# Mutating a nanobody against an Ancylobacter DUF1488 protein

The nanobody covered a helix and a loop near the N-terminus of its target, a DUF1488 domain-containing protein from Ancylobacter. The structures and binding effects described here were computed, so they are plausible estimates rather than measurements.

Target sequence: MVLHHSAMPADDLPDSREIRFRLRGDKDLITCLVGWDVLDRLGDSEAASRADRLARFEEHRTGIEAAAMRKIDTSGAPDGVLRLKAADILQQ

Starting nanobody: QVQLQESGGGLVQAGGSLRLSCAVSGSFFGIHGSGWYRQAPGKQREFVASISLDGLELYRDSVKGRFTISRDNAKNTVYLQMNSLKPEDTAVYYCNAFSFESPGYVSFSEYWGQGTQVTVSS

Backbone model:
């Protein structure tokens, strides 16, 4: 599957403590989820607000999307959903 | 269909200010949000600031407190006020805009301008 970056706004999901973003596939969008804990580690601090967390996501977006694309290449996204762990992002 | 045109770039000394404008024209169904990105030579395009339909403003850390994004809905124009400019802010600045084509949906339209050069001399 060939995947493309997107500037589509991310969603902050407080019930699950995740941020949701989308990647463009050839024919559909792939939903990706990254935990608040990963963003806190990327910024070396707990984000102070929803806006700060979303801005931190946007600042790190290119690296997060690259990690998502690599994981989809190796493991797939069979339900159209990919969950990212700290190891997926912080090891590259 | 939708066209974005940036303006307001130029050469400015460090510590100075510029205001960028992004005029949105053409036939569109609604703009969900807009943002500013920048790209310096030999570097990847990076996020600078965004503003949502609901008015949520996001800023990259290195510009927070110096840059302000705003929107004039009557003019369909998004602005980036850049104060306390530094040489590292030198880049081509691009605006974008996006909208969903259906409620709660997986598809959307993404529009980009051609860019405006900002050069900050020391």
């Amino acid at each position: 599957m060939v995947l493309h970056h997107s500037a589509m706004p991310a969603d902050d999901l407080p019930d699950s403590r995740e941020i949701r973003f989308r990647l463009r596939g050839d024919k559909d969008l792939i939903t990706c989820l990254v935990g608040w804990d990963v963003l806190d580690r990327l910024g070396d601090s707990e984000a102070a607000s929803r806006a700060d967390r979303l801005a931190r996501f946007e600042e790190h977006r290119t690296g997060i999307e690259a990690a998502a694309m690599r994981k989809i290449d190796t493991s797939g996204a069979p339900d159209g959903v990919l969950r990212l762990k700290a190891a997926d992002i912080l090891q590259q | 269909q939708v066209q974005l045109q940036e303006s307001g770039g130029g050469l400015v000394q460090a510590g100075g200010s510029l205001r960028l404008s992004c005029a949105v024209s053409g036939s569109f169904f609604g703009i969900h949000g807009s943002g500013w990105y920048r790209q310096a030579p030999g570097k990847q395009r990076e996020f600078v600031a965004s503003i949502s339909l609901d008015g949520l403003e996001l800023y990259r850390d290195s510009v927070k407190g110096r840059f302000t994004i705003s929107r004039d809905n009557a003019k369909n124009t998004v602005y980036l006020q850049m104060n306390s400019l530094k040489p590292e802010d030198t880049a081509v600045y691009y605006c974008n805009a996006f909208s969903f084509e259906s409620p709660g949906y997986v598809s959307f339209s993404e529009y980009w301008g051609q860019g405006t050069q900002v050069t900050v001399s020391s």

Numbering runs sequentially along each chain, and residues belong to the binder unless assigned to the target. On the helix, L58 of CDR2 rested against target A51, L54 and A55. From the framework, F47 met target E58, while R60 and K64 formed salt bridges with target E59 and D52, respectively. CDR3 covered the target's loop at A7, M8 and P9. Each mutant was compared with the parent sequence, the best design up to that point.

## 1. L58W/F108V

L58W/F108V was predicted to weaken the interaction greatly. L58 had lain against the helix and F108 against target M8, R24 and L29, but the mutant could not be placed reliably. Either mutation could have been responsible.

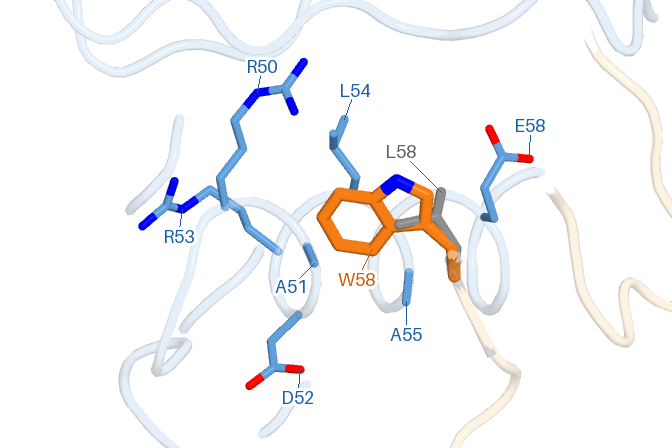
L58W overlaid on the parent pose near target A51, L54 and A55, with the old side chain gray, the new one orange and target residues blue. The close-ups each come from a single predicted structure, whose polar contacts are dashed; the description keeps to bonds found in a majority of the models.

## 2. F108Y

Taken alone, F108Y was expected to bind about as tightly as the parent sequence. Tyrosine kept contact with target M8 and R24 and hydrogen-bonded to the latter, but lost target L29. Gain and loss may have cancelled, and the mutation was not kept.

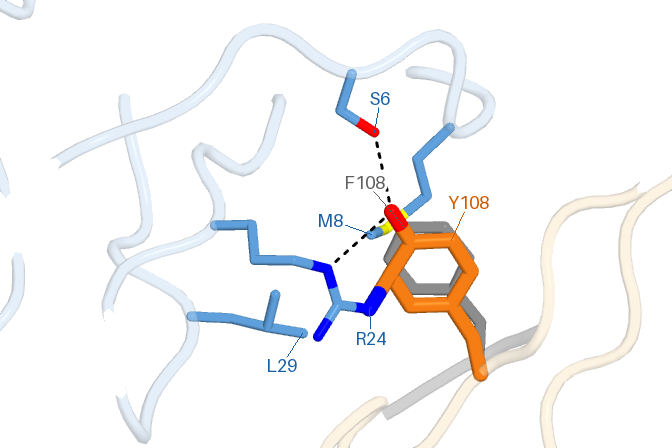
F108Y beside target M8, R24 and L29.

## 3. L58V/F100M

As for L58V/F100M, the binder ended up with far worse predicted binding. The mutations shortened the side chain facing the helix and removed a CDR3 ring from target M8. No dependable pose emerged to show which mattered.

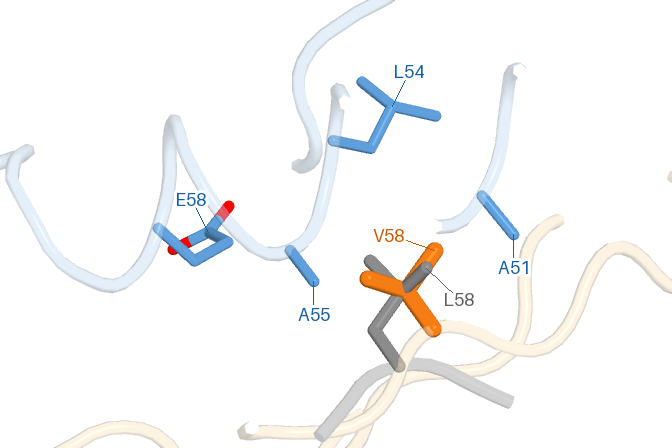
L58V beside target A51, L54 and A55.

## 4. F98Y

With F98Y, the modelled interaction was essentially undisturbed. This CDR3 ring still lay on target P9, now joined by F100. The added hydroxyl seemed tolerated but offered no clear benefit, so the parent sequence stood.

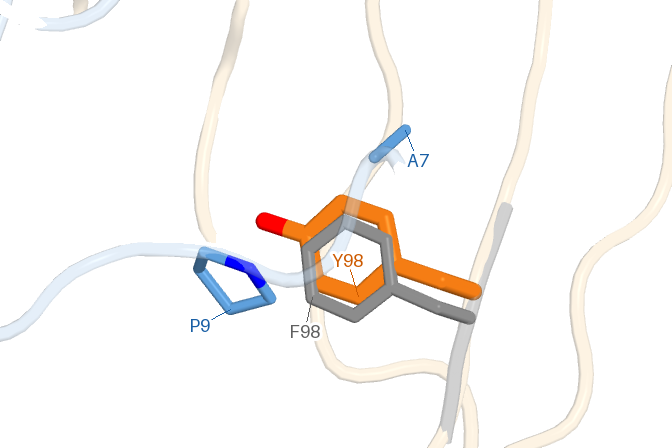
F98Y beside target A7 and P9.

## 5. L58F

Relative to the parent sequence, L58F was predicted to bind far worse. Its placement was uncertain, but leucine had fitted against target A51, L54 and A55. Alanines leave a shallow surface close to the helix backbone, which may not accommodate a rigid ring.

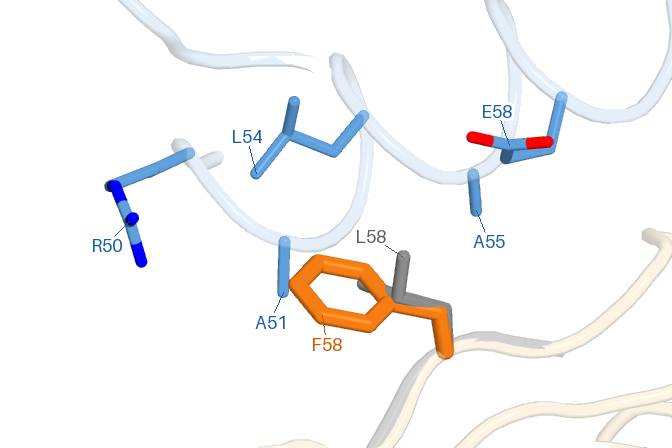
L58F overlaid on the parent pose near target A51, L54 and A55.

## 6. F100Y/F108Y

The thing to know about F100Y/F108Y is that it left predicted binding about level. Both rings stayed on target M8, while Y108 lost target L29 and gained a backbone hydrogen bond with target R24. Neither mutation was carried forward.

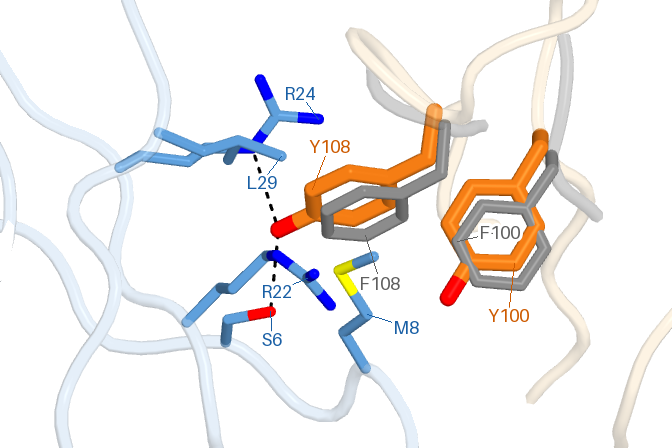
F100Y/F108Y beside target M8, R24 and L29.

## 7. L58V

On its own, L58V was expected to bind far less tightly than the parent sequence, and it yielded no trustworthy pose. Valine is hydrophobic but shorter than leucine, and perhaps could not span target A51, L54 and A55. This mutation could by itself account for mutant 3.

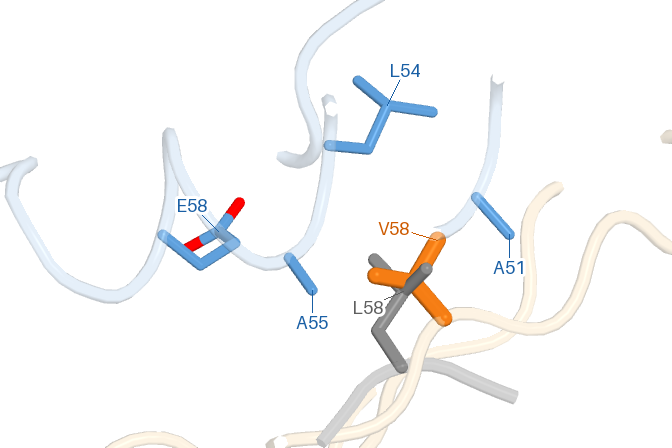
L58V near target A51, L54, A55 and E58.

## 8. S52L

With S52L, the binder ended up binding better in the prediction. This CDR2 serine had made no stable contact, whereas leucine brushed target P9, R50 and L54. Nearby, D54 gained a salt bridge to target R50, and L56 settled against the same arginine. The benefit may therefore have come partly through the neighbours. S52L entered the parent sequence.

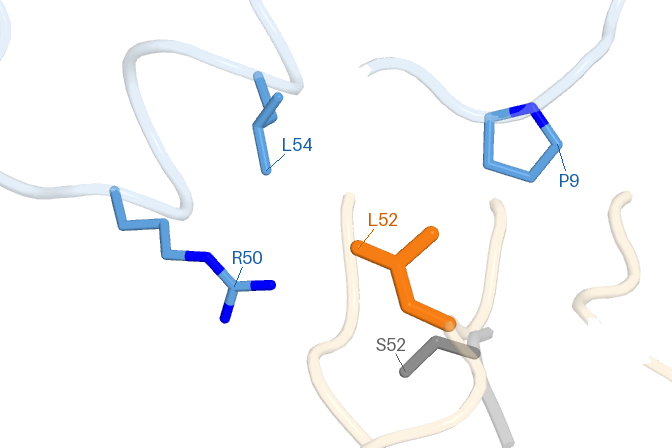
S52L beside target P9, R50 and L54.

## 9. L56R/L58Y

Due to L56R/L58Y, the computed interaction was severely undermined, leaving no reliable pose. L56 had rested on target R50 and A51, where an arginine might meet charge repulsion. Tyrosine also put a ring at position 58 again, so the effects could not be separated.

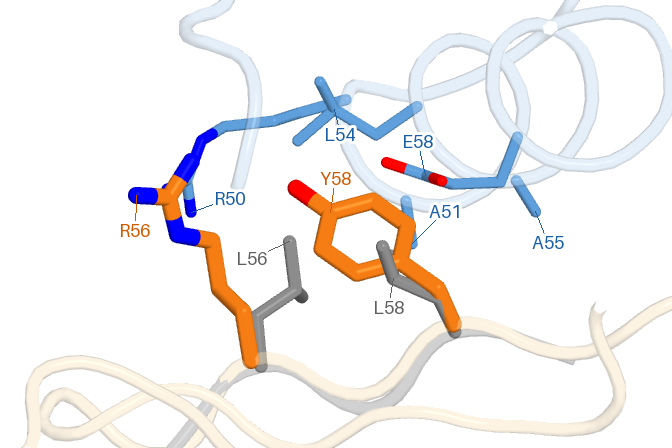
L56R/L58Y overlaid on the parent pose near target R50, A51, L54 and A55.

## 10. L58M/F108L

Compared with the parent sequence, L58M/F108L was predicted to bind far worse. Methionine kept target L54 and A55 but missed target A51. L108 held on to target M8, while Y37 and W112 lost their contacts with target A7. Packing thus thinned on both helix and loop.

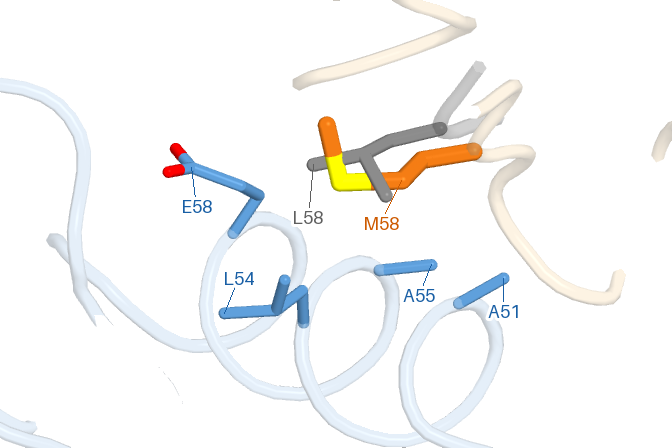
L58M beside target A51, L54 and A55.

## 11. Y105L

Y105L left the modelled interaction much as it was. Neither side chain at this CDR3 position engaged the target consistently, which probably explains the indifference. Tyrosine was retained.

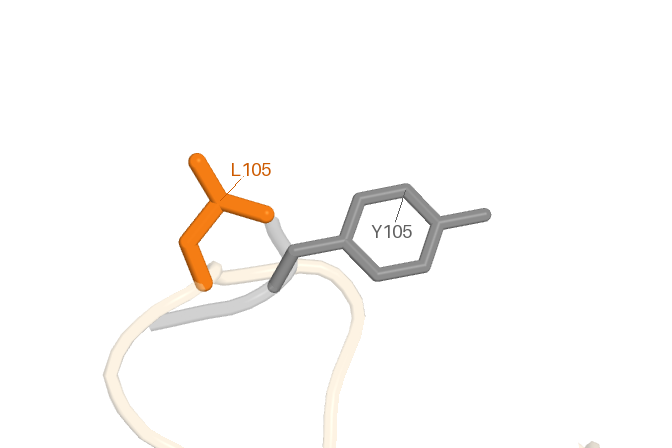
Y105L, with no target residue close enough to draw.

## 12. D54N/Y59Q

The D54N/Y59Q mutant was expected to bind far less tightly than the parent sequence. Neutral asparagine lost the salt bridge to target R50, while position 59 still only grazed target A55. Y37, W112 and E110 also lost interactions with target A7. The missing charge was a likely cause, although D54N was not tested alone.

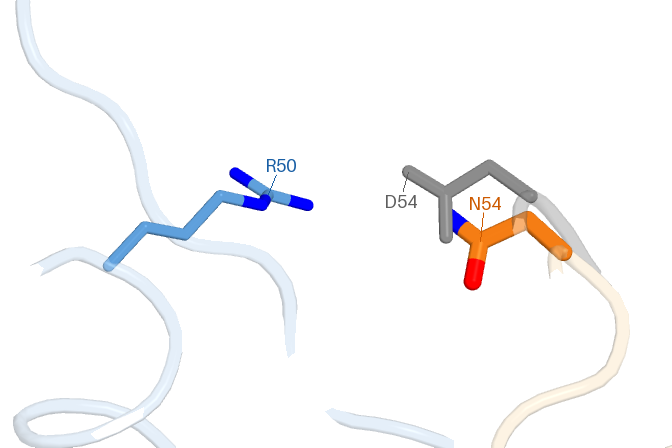
D54N beside target R50.

## 13. L58P

As for L58P, predicted binding ended up far worse. Proline touched target L54 and A55 but not target A51, and its ring may have strained the CDR2 backbone. Y37 also left target A7. New packing of F47 on target A55 and L52 on target P9 apparently did not compensate.

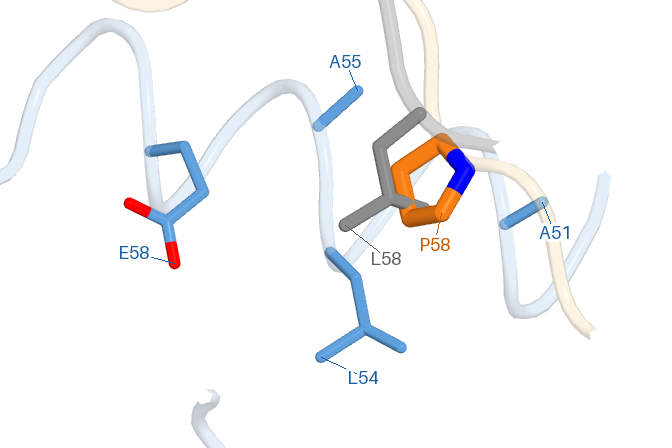
L58P beside target A51, L54 and A55.

## 14. L56W

Due to L56W, the predicted interaction was badly undermined, and the binder's placement became uncertain. Leucine had lain against target R50 and A51. The much larger indole may have crowded that spot, next to the D54 salt bridge.

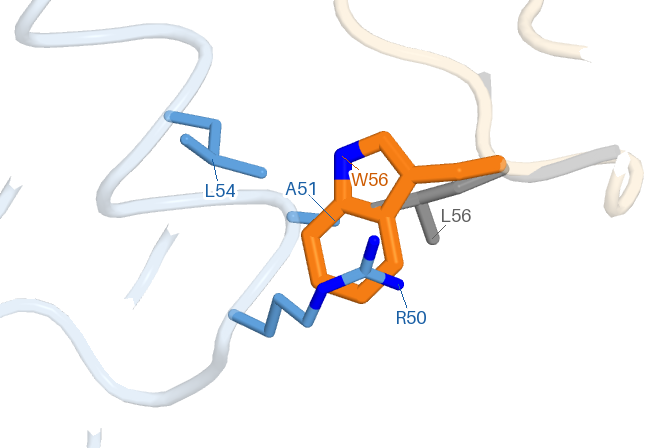
L56W overlaid on the parent pose near target R50, A51 and L54.

## 15. L52I/L56Y

Relative to the parent sequence, L52I/L56Y was computed to bind far worse, with no dependable pose. Both leucines had bordered target R50. Altered branching at position 52, a ring at 56, or both may have spoiled that fit.

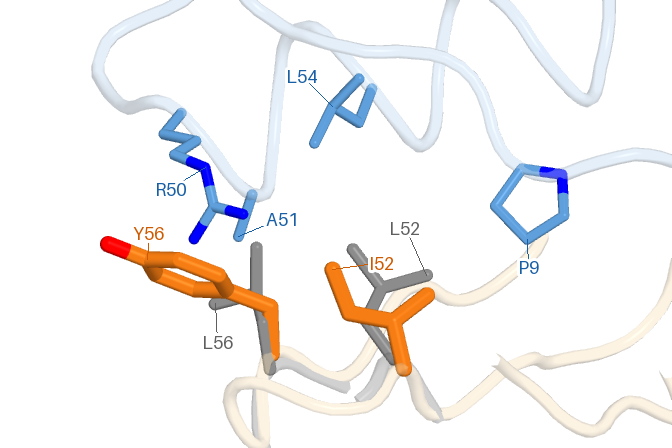
L52I/L56Y overlaid on the parent pose near target P9, R50, A51 and L54.

## 16. F98G/F108Y

The thing to know about F98G/F108Y is that it strengthened the predicted interaction. Glycine gave up the contacts of F98 with target A7, M8 and P9, but Y108 took over that stretch, where F108 had reached only target M8. V106 gained target L29, and F47 gained target E59. At target A7, E110 traded a hydrogen bond for packing, while Y37 and W112 lost contact.

F108Y had been neutral in an earlier parent sequence, so removing the ring at 98 may have made room for the tyrosine. Both mutations were carried forward.

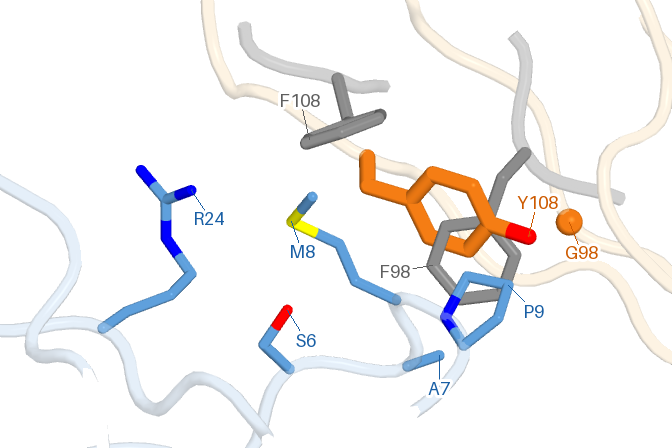
F98G/F108Y beside target A7, M8 and P9.

## 17. L58V/G98F

Taken together, L58V/G98F was expected to bind less tightly than the new parent sequence. Valine missed target A51, and F98 reclaimed the loop as the pose shifted. Y108 reached target L29 in place of V106, and R60 lost its salt bridge to target E59. Added packing by L52 and W112 on the loop seemingly did not make up the difference.

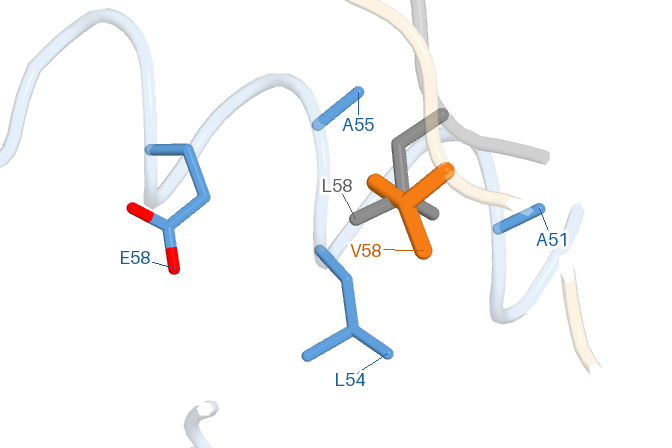
L58V beside target A51, L54 and A55.

## 18. D54N/Y59R

With D54N/Y59R, the binder ended up with far worse modelled binding. The salt bridge to target R50 vanished again, while R59 merely brushed target A55, as tyrosine had. D61 lost its backbone hydrogen bond with target E59, and V106 left target L29. The parallel with mutant 12 pointed to D54N, though both mutants also replaced Y59.

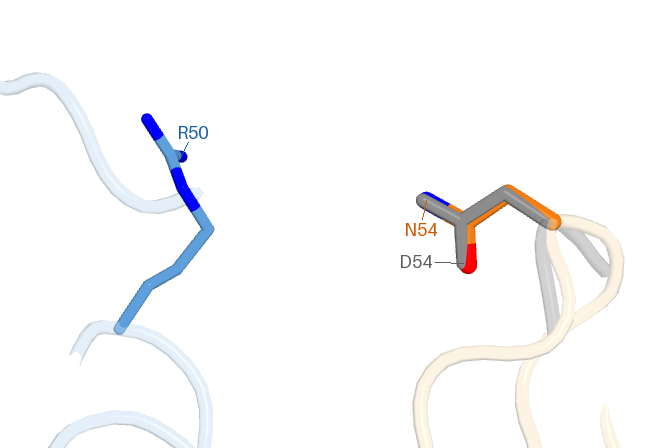
D54N near target R50.

## 19. H32Q/S107D

After H32Q/S107D, the computed interaction was about as strong as before. In CDR1, glutamine rested on target P9, which histidine had only grazed, but V106 lost target L29. Position 107 made no lasting contact either way. Neither mutation was kept.

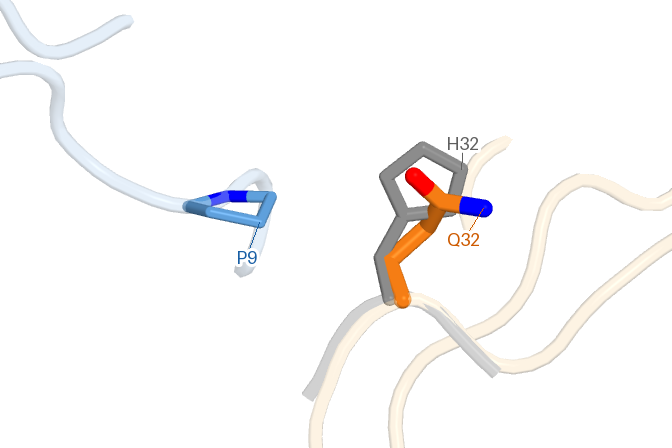
H32Q beside target P9.

## What this target wants from a binder

The best design was mutant 16, carrying S52L/F98G/F108Y, and it was predicted to bind far better than the starting nanobody.

Final sequence: QVQLQESGGGLVQAGGSLRLSCAVSGSFFGIHGSGWYRQAPGKQREFVASILLDGLELYRDSVKGRFTISRDNAKNTVYLQMNSLKPEDTAVYYCNAGSFESPGYVSYSEYWGQGTQVTVSS

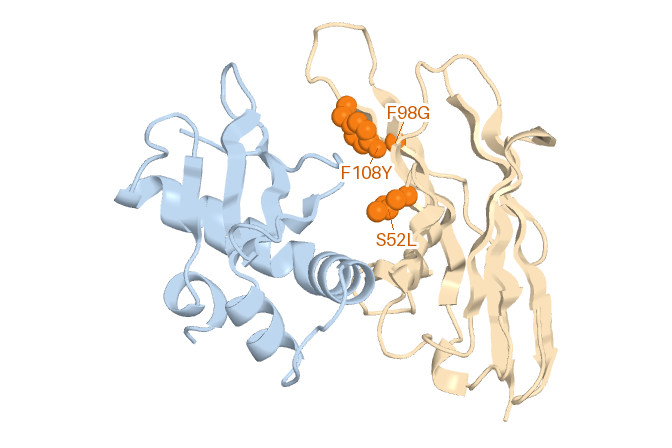
The final complex, with the target pale blue, the binder pale orange and side chains that differ from the start as orange spheres.

On the helix, the predictions favored leucines in CDR2: L58 across target A51, L54 and A55, L56 against target R50 and A51, and L52 alongside. The preferred design also paired complementary charges, with D54 at target R50, R60 at target E59 and K64 at target D52. R60, K64 and the helix-packing F47 were never mutated, so their importance remained untested.

On the loop, the predictions favored an aromatic ring over target A7, M8 and P9, best supplied by Y108 together with G98, with F100 and V106 adding hydrophobic contact. This side tolerated phenylalanine-to-tyrosine swaps, and the mutations at 32, 105 and 107 made little difference.

The predictions argued against replacing L58, even with another hydrophobic residue, against large aromatic or positive side chains at 56, and probably against removing the negative charge at 54.